Biochemist: The target is RelE, the toxin of a bacterial addiction module, and the binder is a nanobody.

Target sequence: MRIISRRTLKEHWEIPGRADSETPLTDWYNIVRRADWADTAVVKAQFRSASFVGDRVVFNIAGNKYRLVAGIDYRYRTLYVKWVGTHAEYDRIDVREV

Starting nanobody: EVQLLESGGGLVQPGGSLRLSCAASGFTGDSLYEYWVRQAPGKGPEWVSTITWITGSTYYADSVKGRFTISRDNSKNTLYLQMNSLRAEDTAVYYCAKAVLIDEDRYRNYRGQGTLVTVSS

Co-folded model of the target and the binder:
Amino acid sequence: MRIISRRTLKEHWEIPGRADSETPLTDWYNIVRRADWADTAVVKAQFRSASFVGDRVVFNIAGNKYRLVAGIDYRYRTLYVKWVGTHAEYDRIDVREV
Amino acid sequence: EVQLLESGGGLVQPGGSLRLSCAASGFTGDSLYEYWVRQAPGKGPEWVSTITWITGSTYYADSVKGRFTISRDNSKNTLYLQMNSLRAEDTAVYYCAKAVLIDEDRYRNYRGQGTLVTVSS
Repeated sequence: MRIISRRTLKEHWEIPGRADSETPLTDWYNIVRRADWADTAVVKAQFRSASFVGDRVVFNIAGNKYRLVAGIDYRYRTLYVKWVGTHAEYDRIDVREV
Repeated sequence: EVQLLESGGGLVQPGGSLRLSCAASGFTGDSLYEYWVRQAPGKGPEWVSTITWITGSTYYADSVKGRFTISRDNSKNTLYLQMNSLRAEDTAVYYCAKAVLIDEDRYRNYRGQGTLVTVSS
């Protein structure tokens, strides 16, 4: 998948207290940039804990500690990182609006 | 050159059983995992089950747990889906699929043409 963008991930792990997200976000990035996702079923086959909320996909990062919200254009094999944060912050957002 | 050929679909009564087969040929890259996807009329594709290549670990969608069993025969290069206690909502075209590591460390997903399963109410 084409990921837009790694910069959004870097901005998250550069937040004070979030440095431990660098390794798991980098691992996620390297898996996803190699992936070939034609539809939601392929995403779920690879990331079984992934959730689908409207047109958003939610990934678990570092177990339950962090969440990544993405939009995916399957036609162009492109993933847009919409939001990264803690599980607690995720409970306060509207996944469809980010 | 690469092929995934599904077979074993058909008409079955509710509560019945069916076994799907998927013969793979022409693959030269390292297999990562194999899986089943189904698509009911007028609906999007739904992931059903996965088996990992190296460990043989199996995973199921909640809608099919306890009723479906994924398996693989490496000597025949064939993936199976045993479907028991079939319900009307299991009516769909069933596709086998394979994730392969190609050339470098890039994945590629292949999907067969599908086999129709109809569960008559």

Where on RelE does it sit?

Structural biologist: On a mostly helical stretch from I31 to R48, numbering each chain sequentially without an antibody scheme. All structures and effects on binding here are computed predictions, not measurements.

The nanobody's framework residues V37, P45 and W47 gather around target A41, while its R111 forms a salt bridge with target D39. In CDR1, Y33 and Y35 rest on target Q46 and A45 respectively, and Y59 in CDR2 lies against target R48. In CDR3, D105 pairs with target R33, and Y107 and N109 hydrogen-bond to target R34 and D36.

Biochemist: What does the first trial, I102T in CDR3, do?

Structural biologist: It comes out ahead in the prediction and becomes the parent sequence. Neither residue touches RelE steadily, so the cause is unclear. Nearby, Y107 gains contact with target I31 and another hydrogen bond to target R34, while D105 loses its salt bridge to target R33 and N109 its bond to the target D36 backbone.

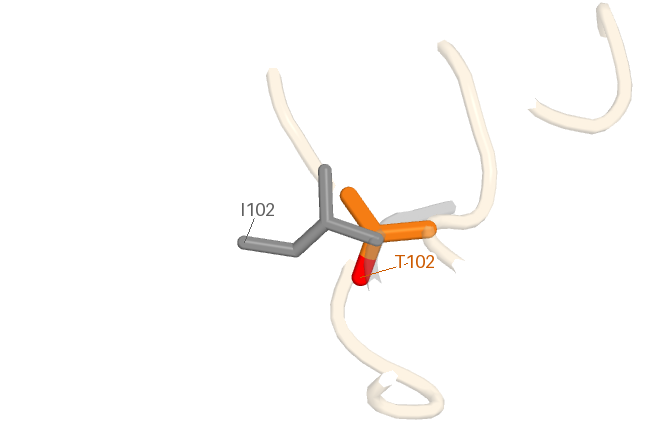
I102T, with no target residue near enough to draw; close-ups show old side chains in gray, new ones in orange and target residues in blue. Dashes in these pictures mark polar contacts in a single prediction; a bond that most other predictions lack is treated as absent in the text.

Biochemist: And Y33L with Y35H, both in CDR1?

Structural biologist: The pair falls far behind. Both tyrosines lay against target A45, but the nanobody now docks differently, with L33 on target E11, E14 and I15, and H35 grazing target P16. This trial cannot separate the two mutations.

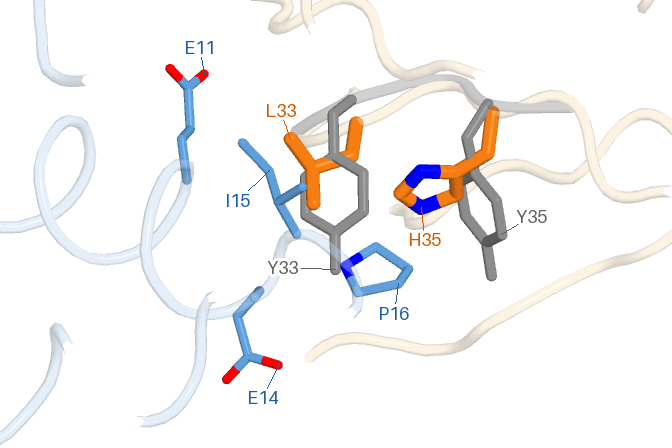
Y33L and Y35H by target E11, E14, I15 and P16, with the old binder laid onto the new pose.

Biochemist: What about Y59W in CDR2?

Structural biologist: It comes out behind. Tryptophan still meets target R48, but the pose shifts: Y107 loses a hydrogen bond to target R34, and N109 leaves target V42. The larger ring may be hard to accommodate.

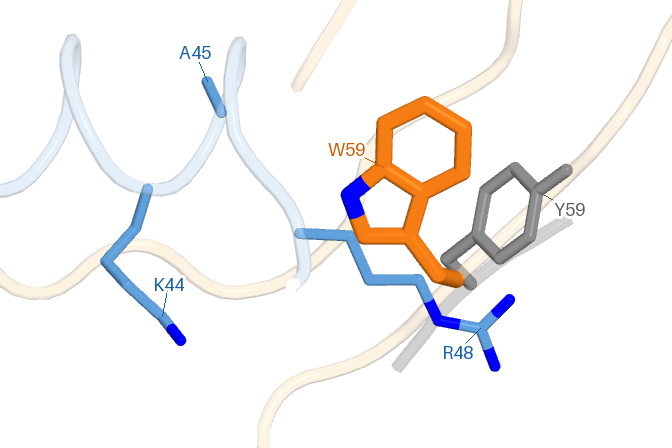
Y59W beside target K44, A45 and R48.

Biochemist: How does Y33F fare?

Structural biologist: The prediction puts it behind. The ring still covers target A45 and Q46, which suggests the hydroxyl matters, although no steady hydrogen bond from it explains why.

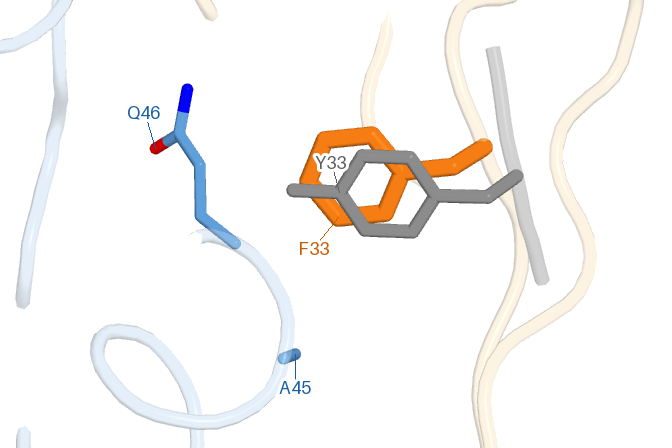
Y33F with target A45 and Q46.

Biochemist: And Y107W in CDR3?

Structural biologist: Far behind. The backbone pairing with target R34 survives, but tryptophan loses the additional hydrogen bond to that residue and trades target A35 for Q46. Its bulk may fit poorly here.

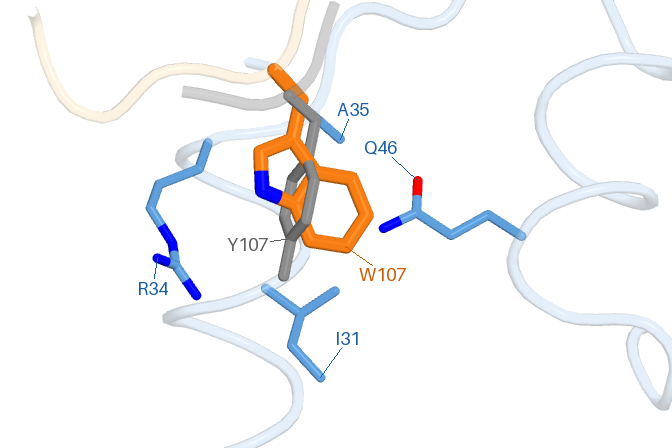
Y107W among target I31, R34, A35 and Q46.

Biochemist: What happens with Y33N?

Structural biologist: It lands far behind the parent sequence, with no reliable pose. Short, polar asparagine probably cannot replace the ring's coverage of target A45 and Q46.

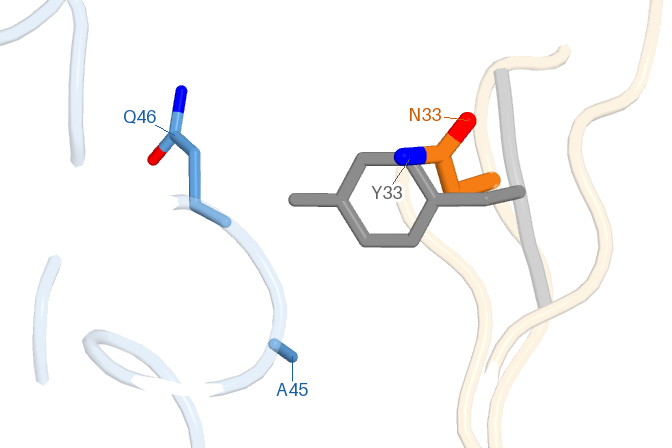
Y33N near target A45 and Q46.

Biochemist: And Y35V?

Structural biologist: This mutation also comes out far behind, and the nanobody's placement becomes uncertain. Valine may be too short to reach target A45 as tyrosine does.

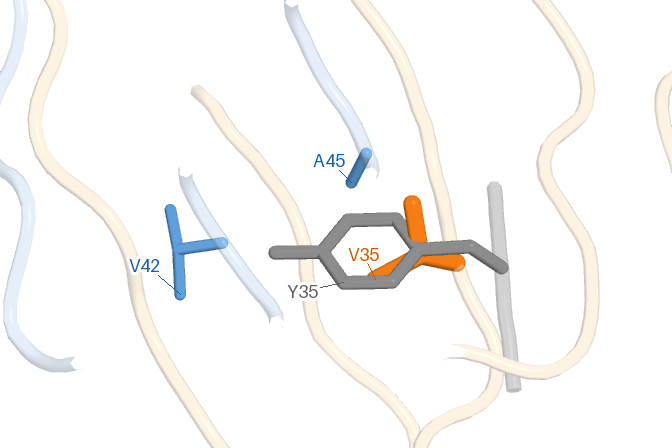
Y35V with target V42 and A45.

Biochemist: What does T50I in CDR2 do?

Structural biologist: It puts the design far behind. Threonine only brushes target A45, and isoleucine gives no dependable pose. A larger, wholly nonpolar side chain may crowd this spot.

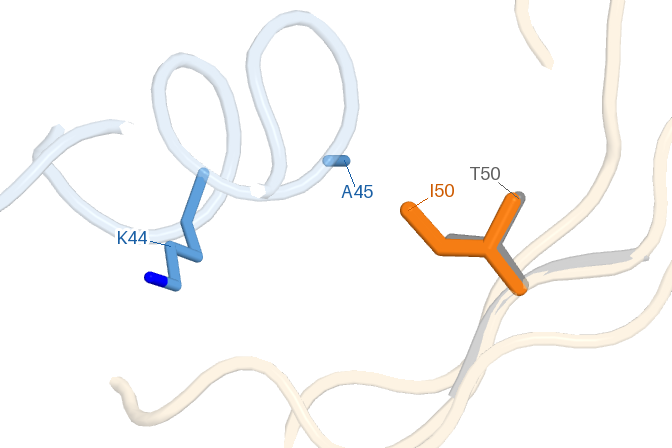
T50I near target K44 and A45, with the variant laid onto the earlier design's pose.

Biochemist: How about Y59L?

Structural biologist: It trails the parent sequence. Leucine still touches target R48, as tryptophan did, so contact alone is not the explanation. Perhaps a flat ring of tyrosine's size lies best against the arginine.

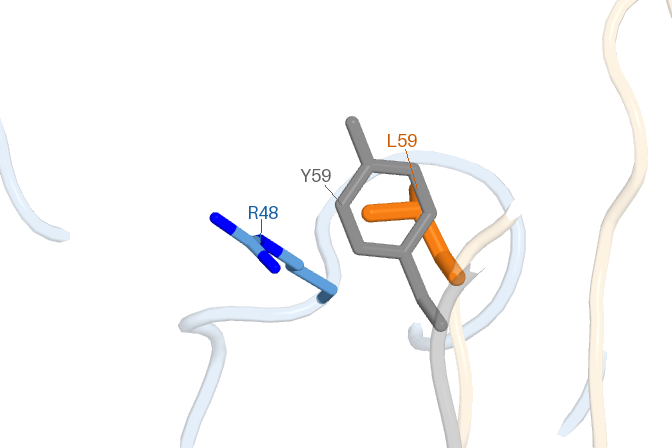
Y59L beside target R48.

Biochemist: What about D30S in CDR1 together with D105G in CDR3?

Structural biologist: They come out ahead, and both join I102T in the parent sequence. Position 30 has no lasting target contact either way. D105, by now salt-bridged to target R34, gives way to a glycine that hydrogen-bonds to it through the backbone, while Y107 loses its extra bond there. Glycine's flexibility may help the loop settle, but neither mutation can be credited alone.

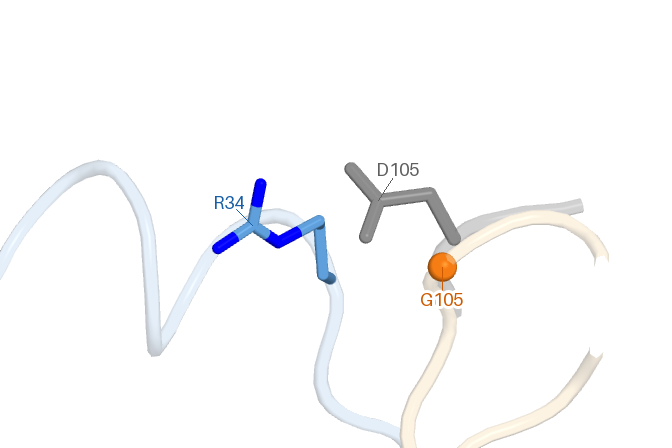
D105G beside target R34.

Biochemist: And Y59L combined with N109Y in CDR3?

Structural biologist: That trial ends far behind. L59 stays on target R48. N109 touched only target V42, whereas tyrosine also reaches target A35, D36 and W37 and hydrogen-bonds to Q46. More contact need not improve predicted binding. Y59L was already unfavorable in an earlier parent sequence, so N109Y's share is uncertain.

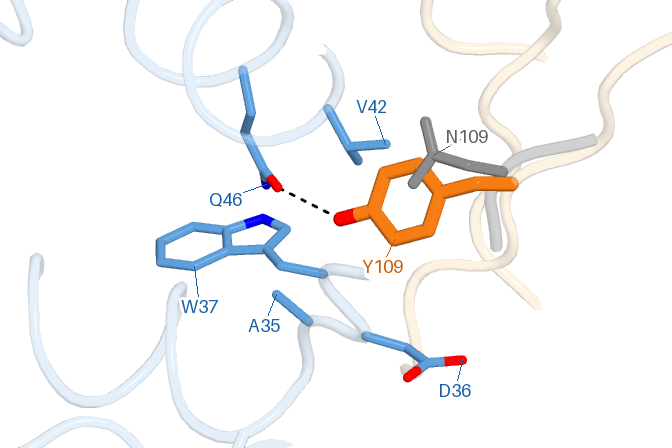
N109Y among target A35, D36, W37, V42 and Q46.

Biochemist: Where does Y33Q end up?

Structural biologist: Behind in the prediction. Glutamine hydrogen-bonds to the backbone of target A45, which apparently does not repay the lost ring contact with A45 and Q46.

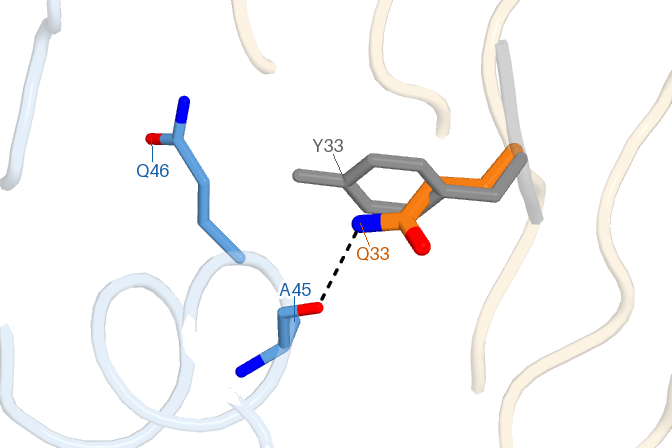
Y33Q with target A45 and Q46.

Biochemist: And Y33L by itself?

Structural biologist: It too comes out behind. Leucine only skims target A45 and loses Q46, so being hydrophobic seems insufficient here.

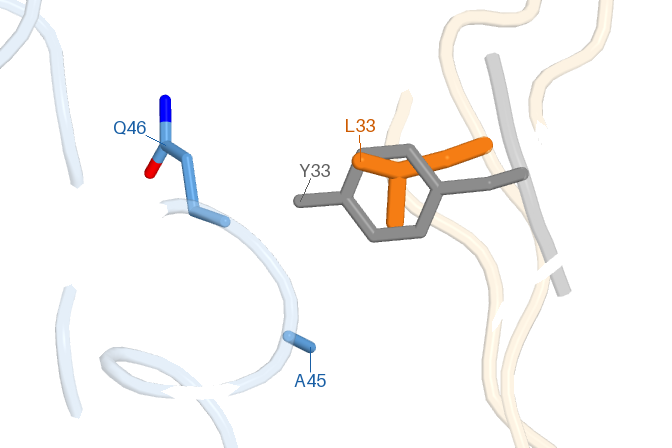
Y33L near target A45 and Q46.

Biochemist: What does Y107I do?

Structural biologist: It comes out about level, so the parent sequence keeps tyrosine. Isoleucine gives up the ring's contacts with target I31, R34 and A35, but retains the backbone pairing with R34 and adds one with target D36. Main-chain bonding may matter more here than the ring.

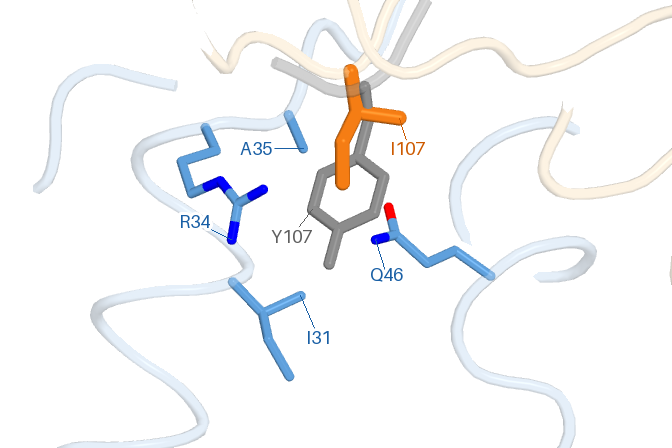
Y107I with target I31, R34, A35 and Q46.

Biochemist: And G105Y?

Structural biologist: It falls behind. Glycine's backbone hydrogen bond to target R34 is replaced by a glancing touch, perhaps because tyrosine restricts the loop's shape.

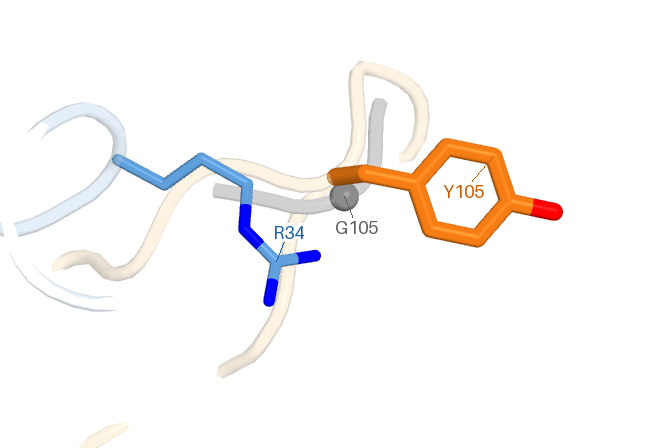
G105Y beside target R34.

Biochemist: How does T52E in CDR2 fare?

Structural biologist: It comes out ahead and enters the parent sequence. Neither side chain holds a contact with RelE, so the contacts offer no explanation. Longer-range attraction to target K44 and R48 is conceivable, but only a guess.

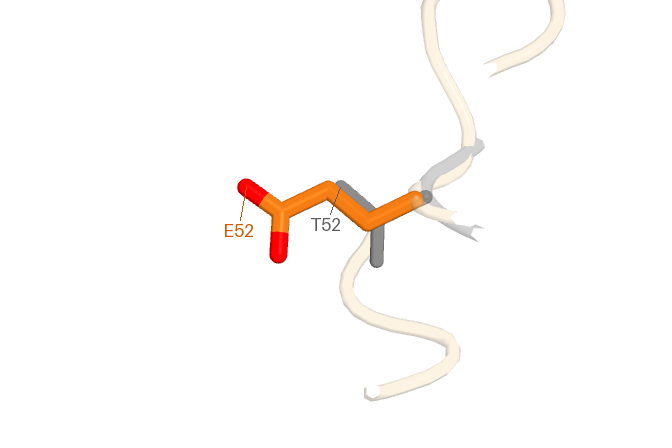
T52E, with no target residue close enough to draw.

Biochemist: What about Y35I?

Structural biologist: The prediction leaves it far behind, without a trustworthy pose. As with valine, a branched aliphatic side chain seems a poor substitute for the ring against target A45.

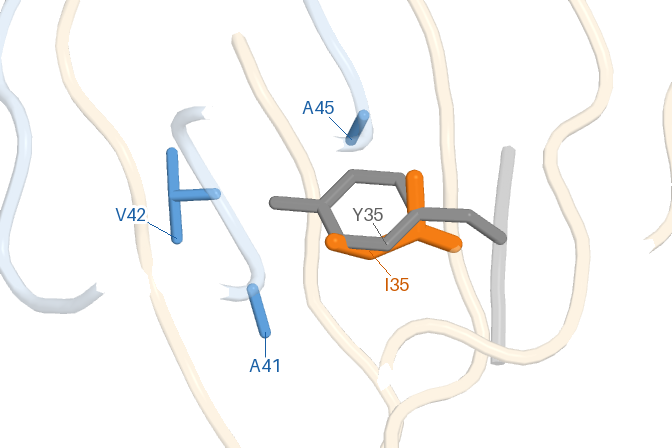
Y35I near target A41, V42 and A45.

Biochemist: Which design is best overall?

Structural biologist: The one carrying D30S, T52E, I102T and D105G. It comes out far ahead of the start, with a confidently predicted interface.

Final nanobody: EVQLLESGGGLVQPGGSLRLSCAASGFTGSSLYEYWVRQAPGKGPEWVSTIEWITGSTYYADSVKGRFTISRDNSKNTLYLQMNSLRAEDTAVYYCAKAVLTDEGRYRNYRGQGTLVTVSS

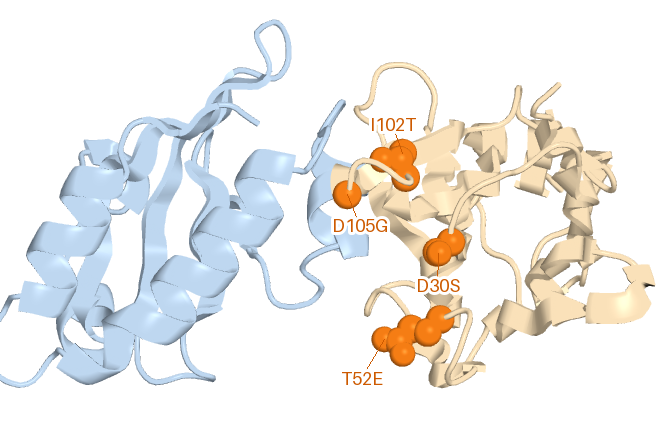
The final complex, with the target pale blue, the binder pale orange and side chains that differ from the start as orange spheres.

Biochemist: So what does this target want from a binder?

Structural biologist: The predictions favor tyrosines at binder positions 33 and 35 over the small target A45, and at 59 against target R48. In CDR3 they favor backbone hydrogen bonds to target R34, with glycine at 105 and tyrosine or isoleucine at 107. The best design also keeps V37 and W47 on target A41, N109 on target V42, and P45 and R111 at target D39, though the framework contacts are never varied. Away from direct contact, threonine at 102 and glutamate at 52 are preferred.

They disfavor replacing the tyrosines at 33, 35 and 59, most sharply at 35, and adding bulk at 50, 105, 107 or possibly 109.